# Designing a minibinder for an Elysia Band 7 protein

The target is a Band 7 domain-containing protein from Elysia.

Target sequence (possibly a single domain): MGFETCGPDEVLVVSGCCHEHSRFISNGRVFVWPSIQQVQRLPANLMTLSVENLKAHSKNGIQVSVLGVAEVKICKNVQDILRVAAENCLGKTEEQIGNILREIVQGHQRAVIGAMNIEDIYCDRKKFSLAVFEQASNDVINMGFQLVSFKVENVLDEEGYLMARKAERARNEATQH

Starting minibinder: DDDFSQQDALIYVILRQMLPEKEAKRVVREIRDMSNEEKVKRLREVIEENKDKLGKNERKMVRLILAVIADQ

Every structure here is modeled, so read each effect on binding as a prediction rather than a measurement.

## Helix 4 and the C-terminus

What does Val68Ile/Gln72Val do to the starting binder, our first template? Computed binding goes down sharply. Val68, on helix 4, rests against target Gln146, which the terminal Gln72 only grazes. The mutant has no reliable bound model, so its contacts are unknown, though extra branched, greasy bulk may sit poorly beside that glutamine.

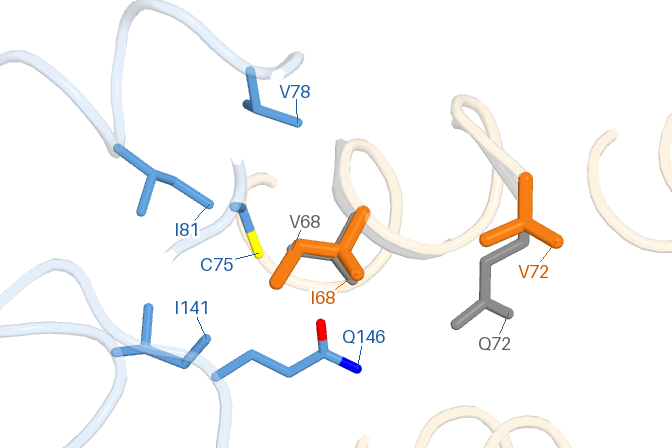
Val68Ile/Gln72Val near target Cys75, Val78 and Gln146, with old side chains in gray, new ones in orange and target residues in blue. Here and below, any dashes link polar atoms that lie close in one sampled model; a bond that most other predictions lack is treated as absent in the text.

How does Arg63Glu/Leu64Tyr fare on the same helix? It sends computed binding far down. In the template, Arg63 forms a salt bridge with target Asp80, and Leu64 nestles against target Ile81 and Ile141. The new contacts are uncertain, but glutamate could repel the aspartate, and tyrosine may be too large to fit against the isoleucines.

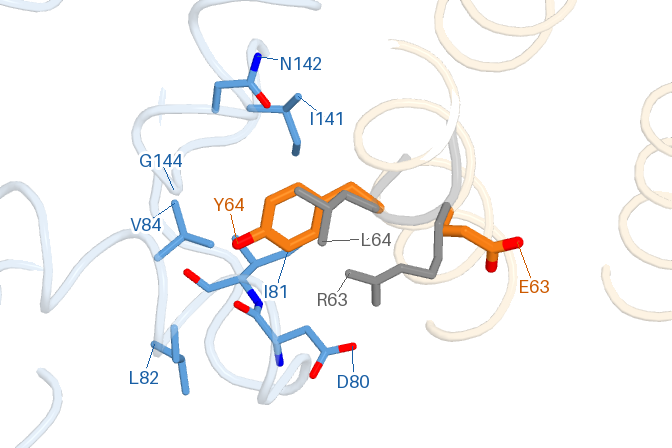
Arg63Glu/Leu64Tyr laid onto the template's pose, near target Asp80, Ile81 and Ile141.

## Helix 1 and the loop before it

What about Gln6Asp/Leu10Val, on helix 1? Computed binding drops steeply. The original Gln6 lies against target Val148, and Leu10 against target Phe133. With no dependable placement for the mutant, we can only infer that a charge beside valine, or a shorter reach toward the aromatic ring, is costly.

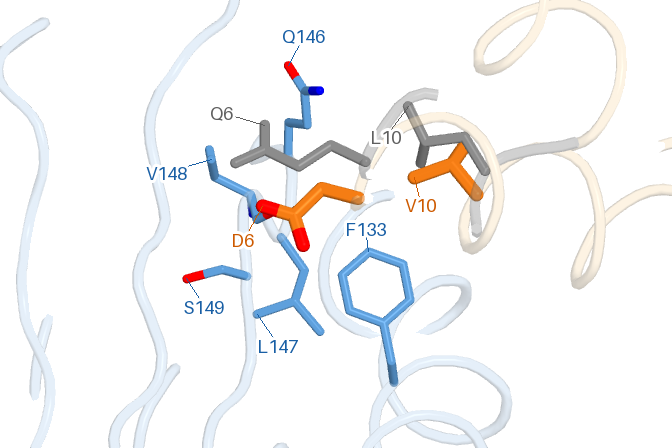
Gln6Asp/Leu10Val near target Phe133 and Val148.

Which way does Ala9Ile/Arg16Gln move computed binding? Down, by a wide margin. The binder's small Ala9 touches target Phe133, while Arg16 lies along target Glu134 and pairs with its charge. Glutamine cannot make that salt bridge, and isoleucine might crowd the ring, but the modeled complex is too uncertain to confirm either cause.

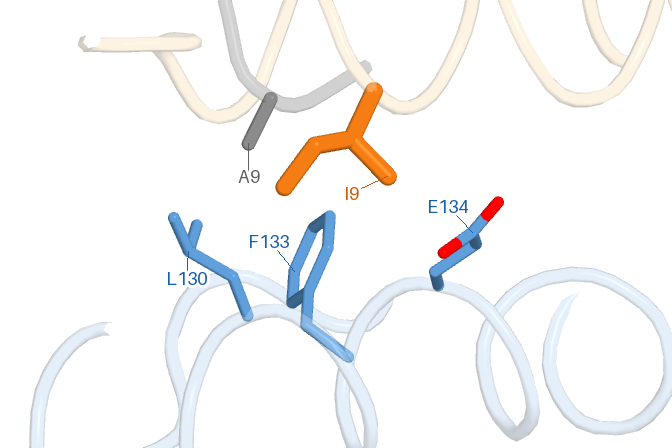
Ala9Ile near target Leu130, Phe133 and Glu134.

What comes of Phe4Leu/Leu64Ile? Computed binding falls a long way, so the starting design remains the template. Its Phe4, in the N-terminal loop, leans on target Leu130, and its Leu64 on target Ile81 and Ile141. Both replacements are hydrophobic, yet no convincing bound arrangement emerges, suggesting that size or shape matters in at least one spot.

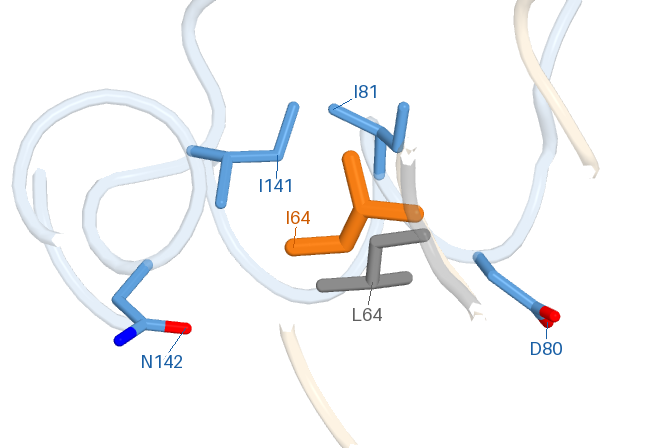
Leu64Ile superimposed on the template's pose, near target Ile81 and Ile141.

How does the binder respond to Ala9Gln/Leu15Ala, both on helix 1? Computed binding goes up greatly, and this mutant becomes the template. Gln9 keeps alanine's contact with target Phe133 and also reaches target Leu130, plausibly because its longer side chain offers more packing surface. Position 15 has no lasting target contact before or after, though an indirect contribution cannot be excluded. The gain comes even as binder Arg63 loses its salt bridge to target Asp80.

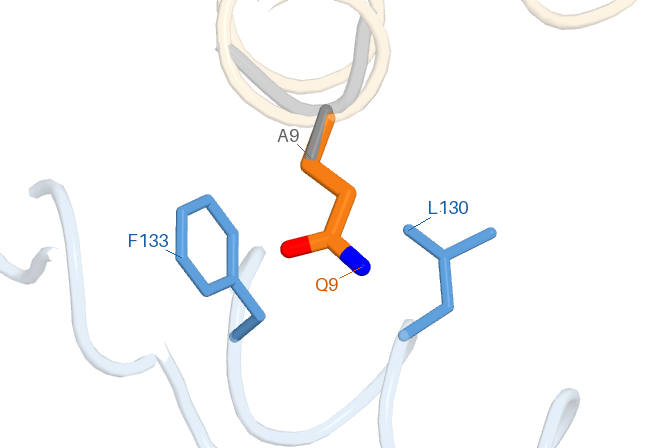
Ala9Gln near target Leu130 and Phe133.

## Helix 4 around Leu64

What happens with Gln9Ala/Met18Leu/Met61Leu/Leu64Asp? Computed binding goes far down. In the template, Gln9 meets target Leu130 and Phe133, Met61 meets target Asn138, and Met18 has no regular partner. The mutant cannot be placed reliably. Putting a charge where Leu64 meets the target's isoleucines is a likely culprit, although shortening Gln9 may also hurt.

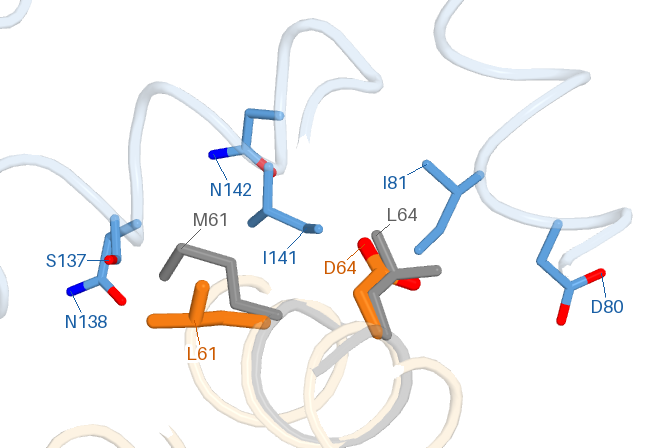
Met61Leu/Leu64Asp laid onto the template's pose, near target Ile81, Asn138 and Ile141.

Where does Asp3Ile/Gln17Lys/Met61Lys/Ile65Tyr lead? To a large fall in computed binding, with no trustworthy bound model. Replacing binder Asp3 removes a salt bridge to target Lys126. Lysines arrive where Met61 rests on target Asn138 and Gln17 skims it, while a bulky tyrosine replaces Ile65, which lightly touches target Ile141. Any of these could contribute.

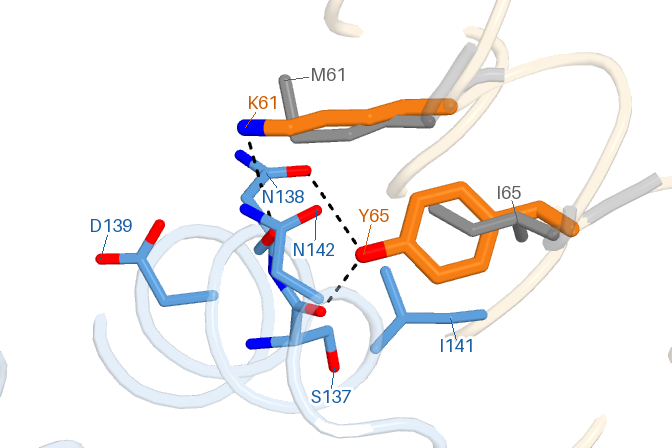
Met61Lys/Ile65Tyr near target Asn138, Ile141 and Asn142.

How does Phe4Leu/Leu64Ile fare on the template that carries Gln9? Computed binding again plunges, and the new contacts are unresolved. The template's Phe4 still meets target Leu130, and its Leu64 target Ile81 and Ile141. The added packing on helix 1 apparently cannot make up for reshaping this pair.

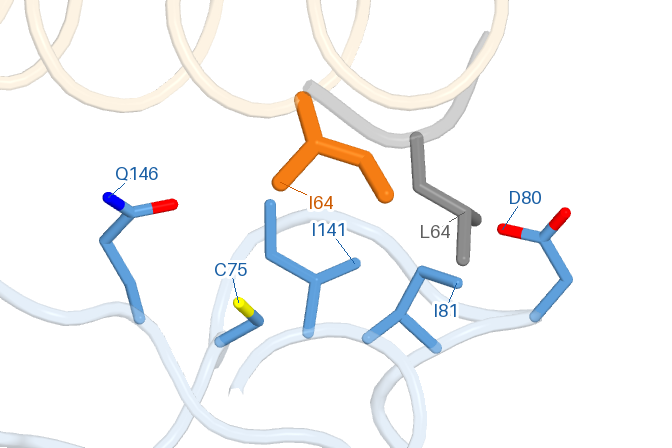
Leu64Ile near target Asp80, Ile81 and Ile141.

## The N-terminal loop and both interface helices

What does Phe4Tyr/Gln72Asn do at the two ends of the binder? It takes computed binding down sharply. Tyrosine adds a hydroxyl to the ring that sits on target Leu130, and asparagine shortens a residue that only brushes target Gln146. A polar group beside leucine seems the likelier problem, but there is no firm model to check.

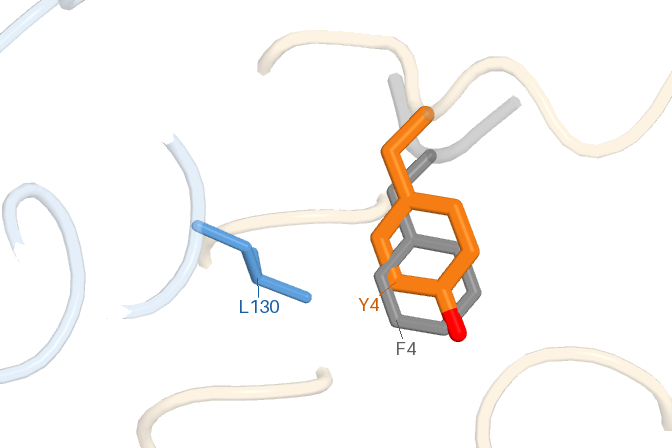
Phe4Tyr beside target Leu130.

And Phe4Met/Ala67Gln? Computed binding goes down heavily, with no clear way for the mutant to sit on the target. Flexible methionine may be a poor substitute for the flat ring against target Leu130. On helix 4, glutamine also adds bulk where Ala67 just reaches target Val78, so the cause stays open.

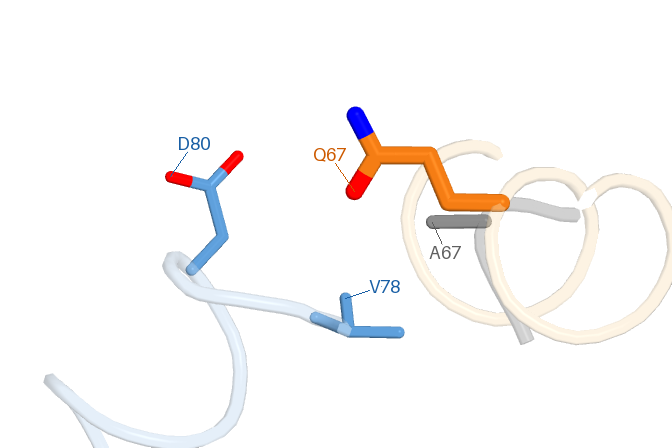
Ala67Gln near target Val78 and Asp80.

What is the effect of Gln9Ile/Arg16Gln on helix 1? A steep decline in computed binding. A branched side chain replaces the glutamine spanning target Leu130 and Phe133, and the charge that pairs with target Glu134 disappears. The new contacts cannot be determined, but this combination has now fared badly on both templates.

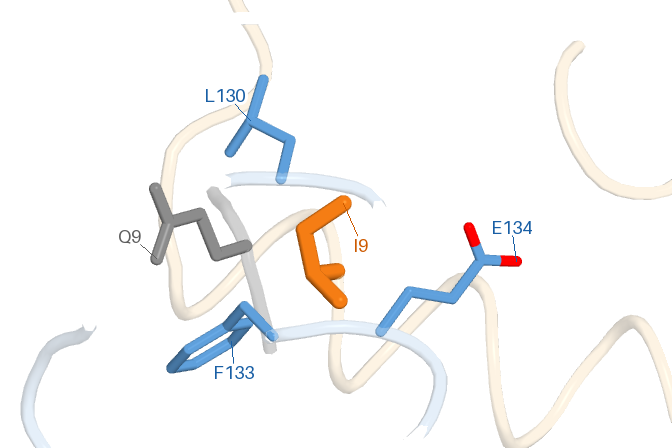
Gln9Ile near target Leu130, Phe133 and Glu134.

How does Asp3Trp/Leu10Phe/Val68Ser/Asp71His compare with the template? Its computed binding is far lower. It gives up the salt bridge to target Lys126, enlarges the side chain against target Phe133, shrinks the one against target Gln146, and replaces the aspartate beside target Asn77 and Val78. Without a credible bound structure, these effects cannot be untangled.

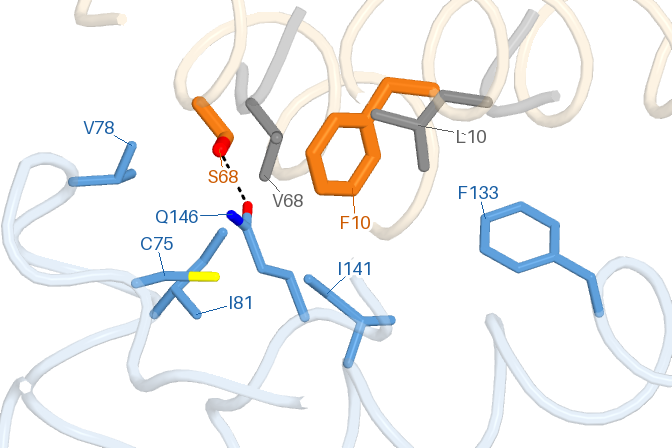
Leu10Phe/Val68Ser near target Cys75, Phe133 and Gln146.

What follows from Gln7Asn/Met18Ala/Asn36Gln/Ile65Leu? Computed binding goes up, making this the new template. Leu65 settles against target Ile141, which Ile65 only grazes, while positions 7 and 18 on helix 1 and 36 on helix 3 have no persistent target contact either way.

Elsewhere on the binder, Arg63 regains its salt bridge to target Asp80 and Val68 picks up target Cys75, while Gln6 and Leu10 let go of target Val148 and Phe133. Leucine's different branching may seat helix 4 better, though it is not tested alone.

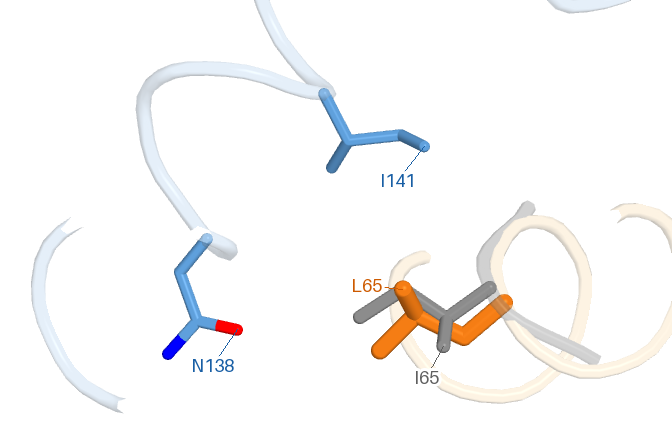
Ile65Leu near target Asn138 and Ile141.

Which way does Asp3Arg/Tyr12Ile go? Computed binding drops far below the template's. Asp3 pairs with target Lys126, so arginine could turn attraction into repulsion. Tyr12, on helix 1, covers target Leu130 and Glu134, a span isoleucine may not manage. Both ideas are inferences, since the mutant's placement is uncertain.

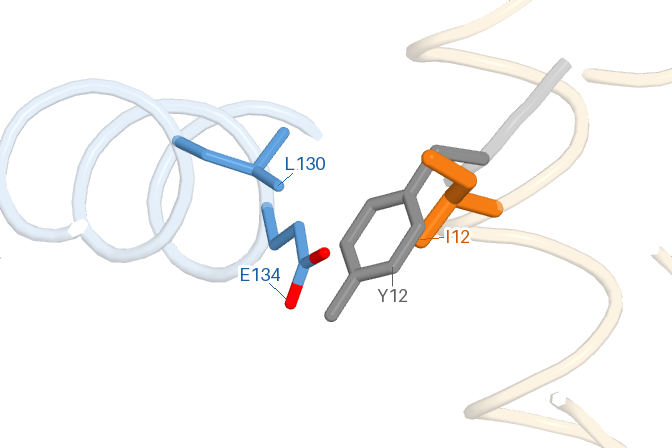
Tyr12Ile near target Leu130 and Glu134.

## The flanks of the helix 4 patch

What about Asp3Glu/Asp71Thr? Computed binding goes down. Glu3 keeps the charge but only brushes target Lys126 and loses the salt bridge, suggesting that length matters. On helix 4, Thr71 meets target Asn77 in place of Val78, Ala67 takes up that valine, and Val68 loses target Cys75. Either mutation could be responsible.

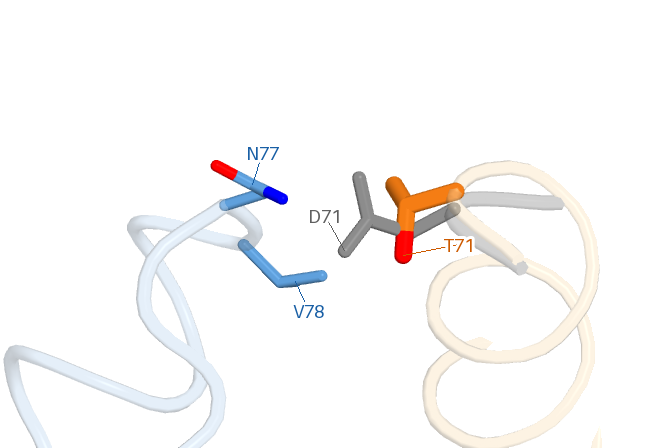
Asp71Thr near target Asn77 and Val78.

How does Gln17His/Asp71Gln turn out? Computed binding holds about level, and the template is kept. His17 preserves glutamine's hydrogen bond to target Asn138, while Gln71 trades target Val78 for Asn77. Binder Gln6 and Ala67 gain contact with target Val148 and Val78, as binder Met61 and Val68 lose target Ile141 and Cys75. These exchanges may roughly cancel.

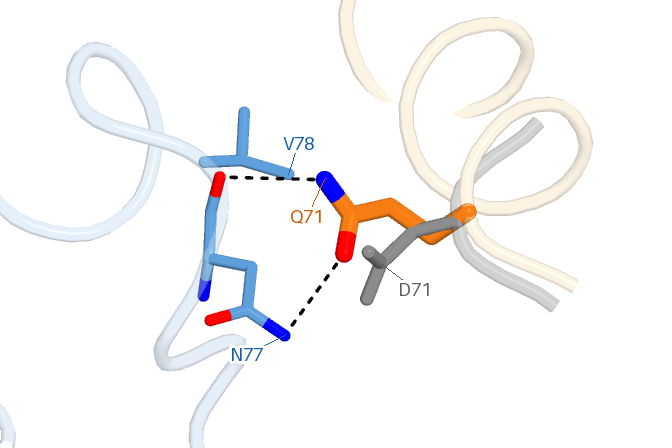
Asp71Gln near target Asn77 and Val78.

What does Lys60Arg/Met61Asn do on helix 4? Computed binding rises, and both mutations are kept. Where Lys60 hardly reaches target Asn142, Arg60 forms a hydrogen bond to it. Asn61 gives up methionine's contact with target Ile141, stays against target Asn138 and also hydrogen-bonds to target Asn142. Supplying polar partners for that amide plausibly explains the gain, though neither mutation can claim it alone.

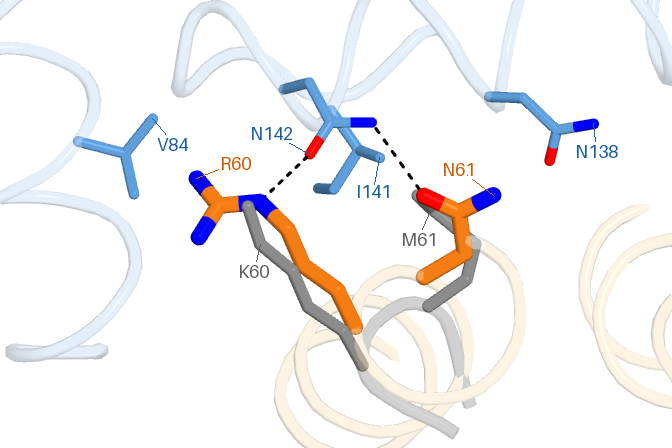
Lys60Arg/Met61Asn near target Asn138, Ile141 and Asn142.

## The whole interface

The best design carries Gln7Asn/Ala9Gln/Leu15Ala/Met18Ala/Asn36Gln/Lys60Arg/Met61Asn/Ile65Leu. Its computed binding is far above the starting design's, and its interface is predicted with confidence.

Final sequence: DDDFSQNDQLIYVIARQALPEKEAKRVVREIRDMSQEEKVKRLREVIEENKDKLGKNERRNVRLLLAVIADQ

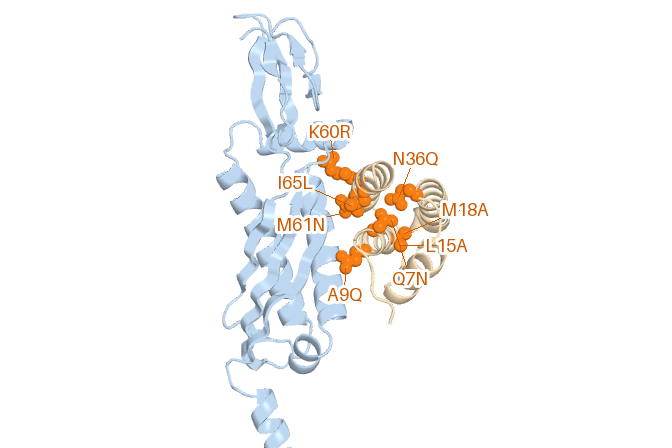
The final complex, with the target in pale blue, the binder in pale orange and side chains that differ from the start as orange spheres.

The predictions favor a binder that covers two hydrophobic patches with well-fitting side chains. Around target Leu130 and Phe133, that means aromatic Phe4 and Tyr12, a long, unbranched Gln9 and a compact Val13. At target Ile81 and Ile141, it means leucines at binder positions 64 and 65, with Val68 alongside against target Cys75 and Gln146, and Asp71 against target Val78.

Around those patches, they favor complementary polar groups. Binder Asp3, Arg16 and Arg63 form salt bridges with target Lys126, Glu134 and Asp80, respectively, although computed binding can rise without the last of these. Binder Gln17 hydrogen-bonds to target Asn138, as histidine also can, and Arg60 and Asn61 do the same for target Asn142.

Because the mutations come in groups, warnings about single positions are tentative. Still, the predictions argue against removing or reversing the paired charges, putting a charge or a large ring at position 64, and replacing Phe4. Even swaps that look conservative deserve care, since this target appears to favor a particular length and branching as well as the matching chemistry.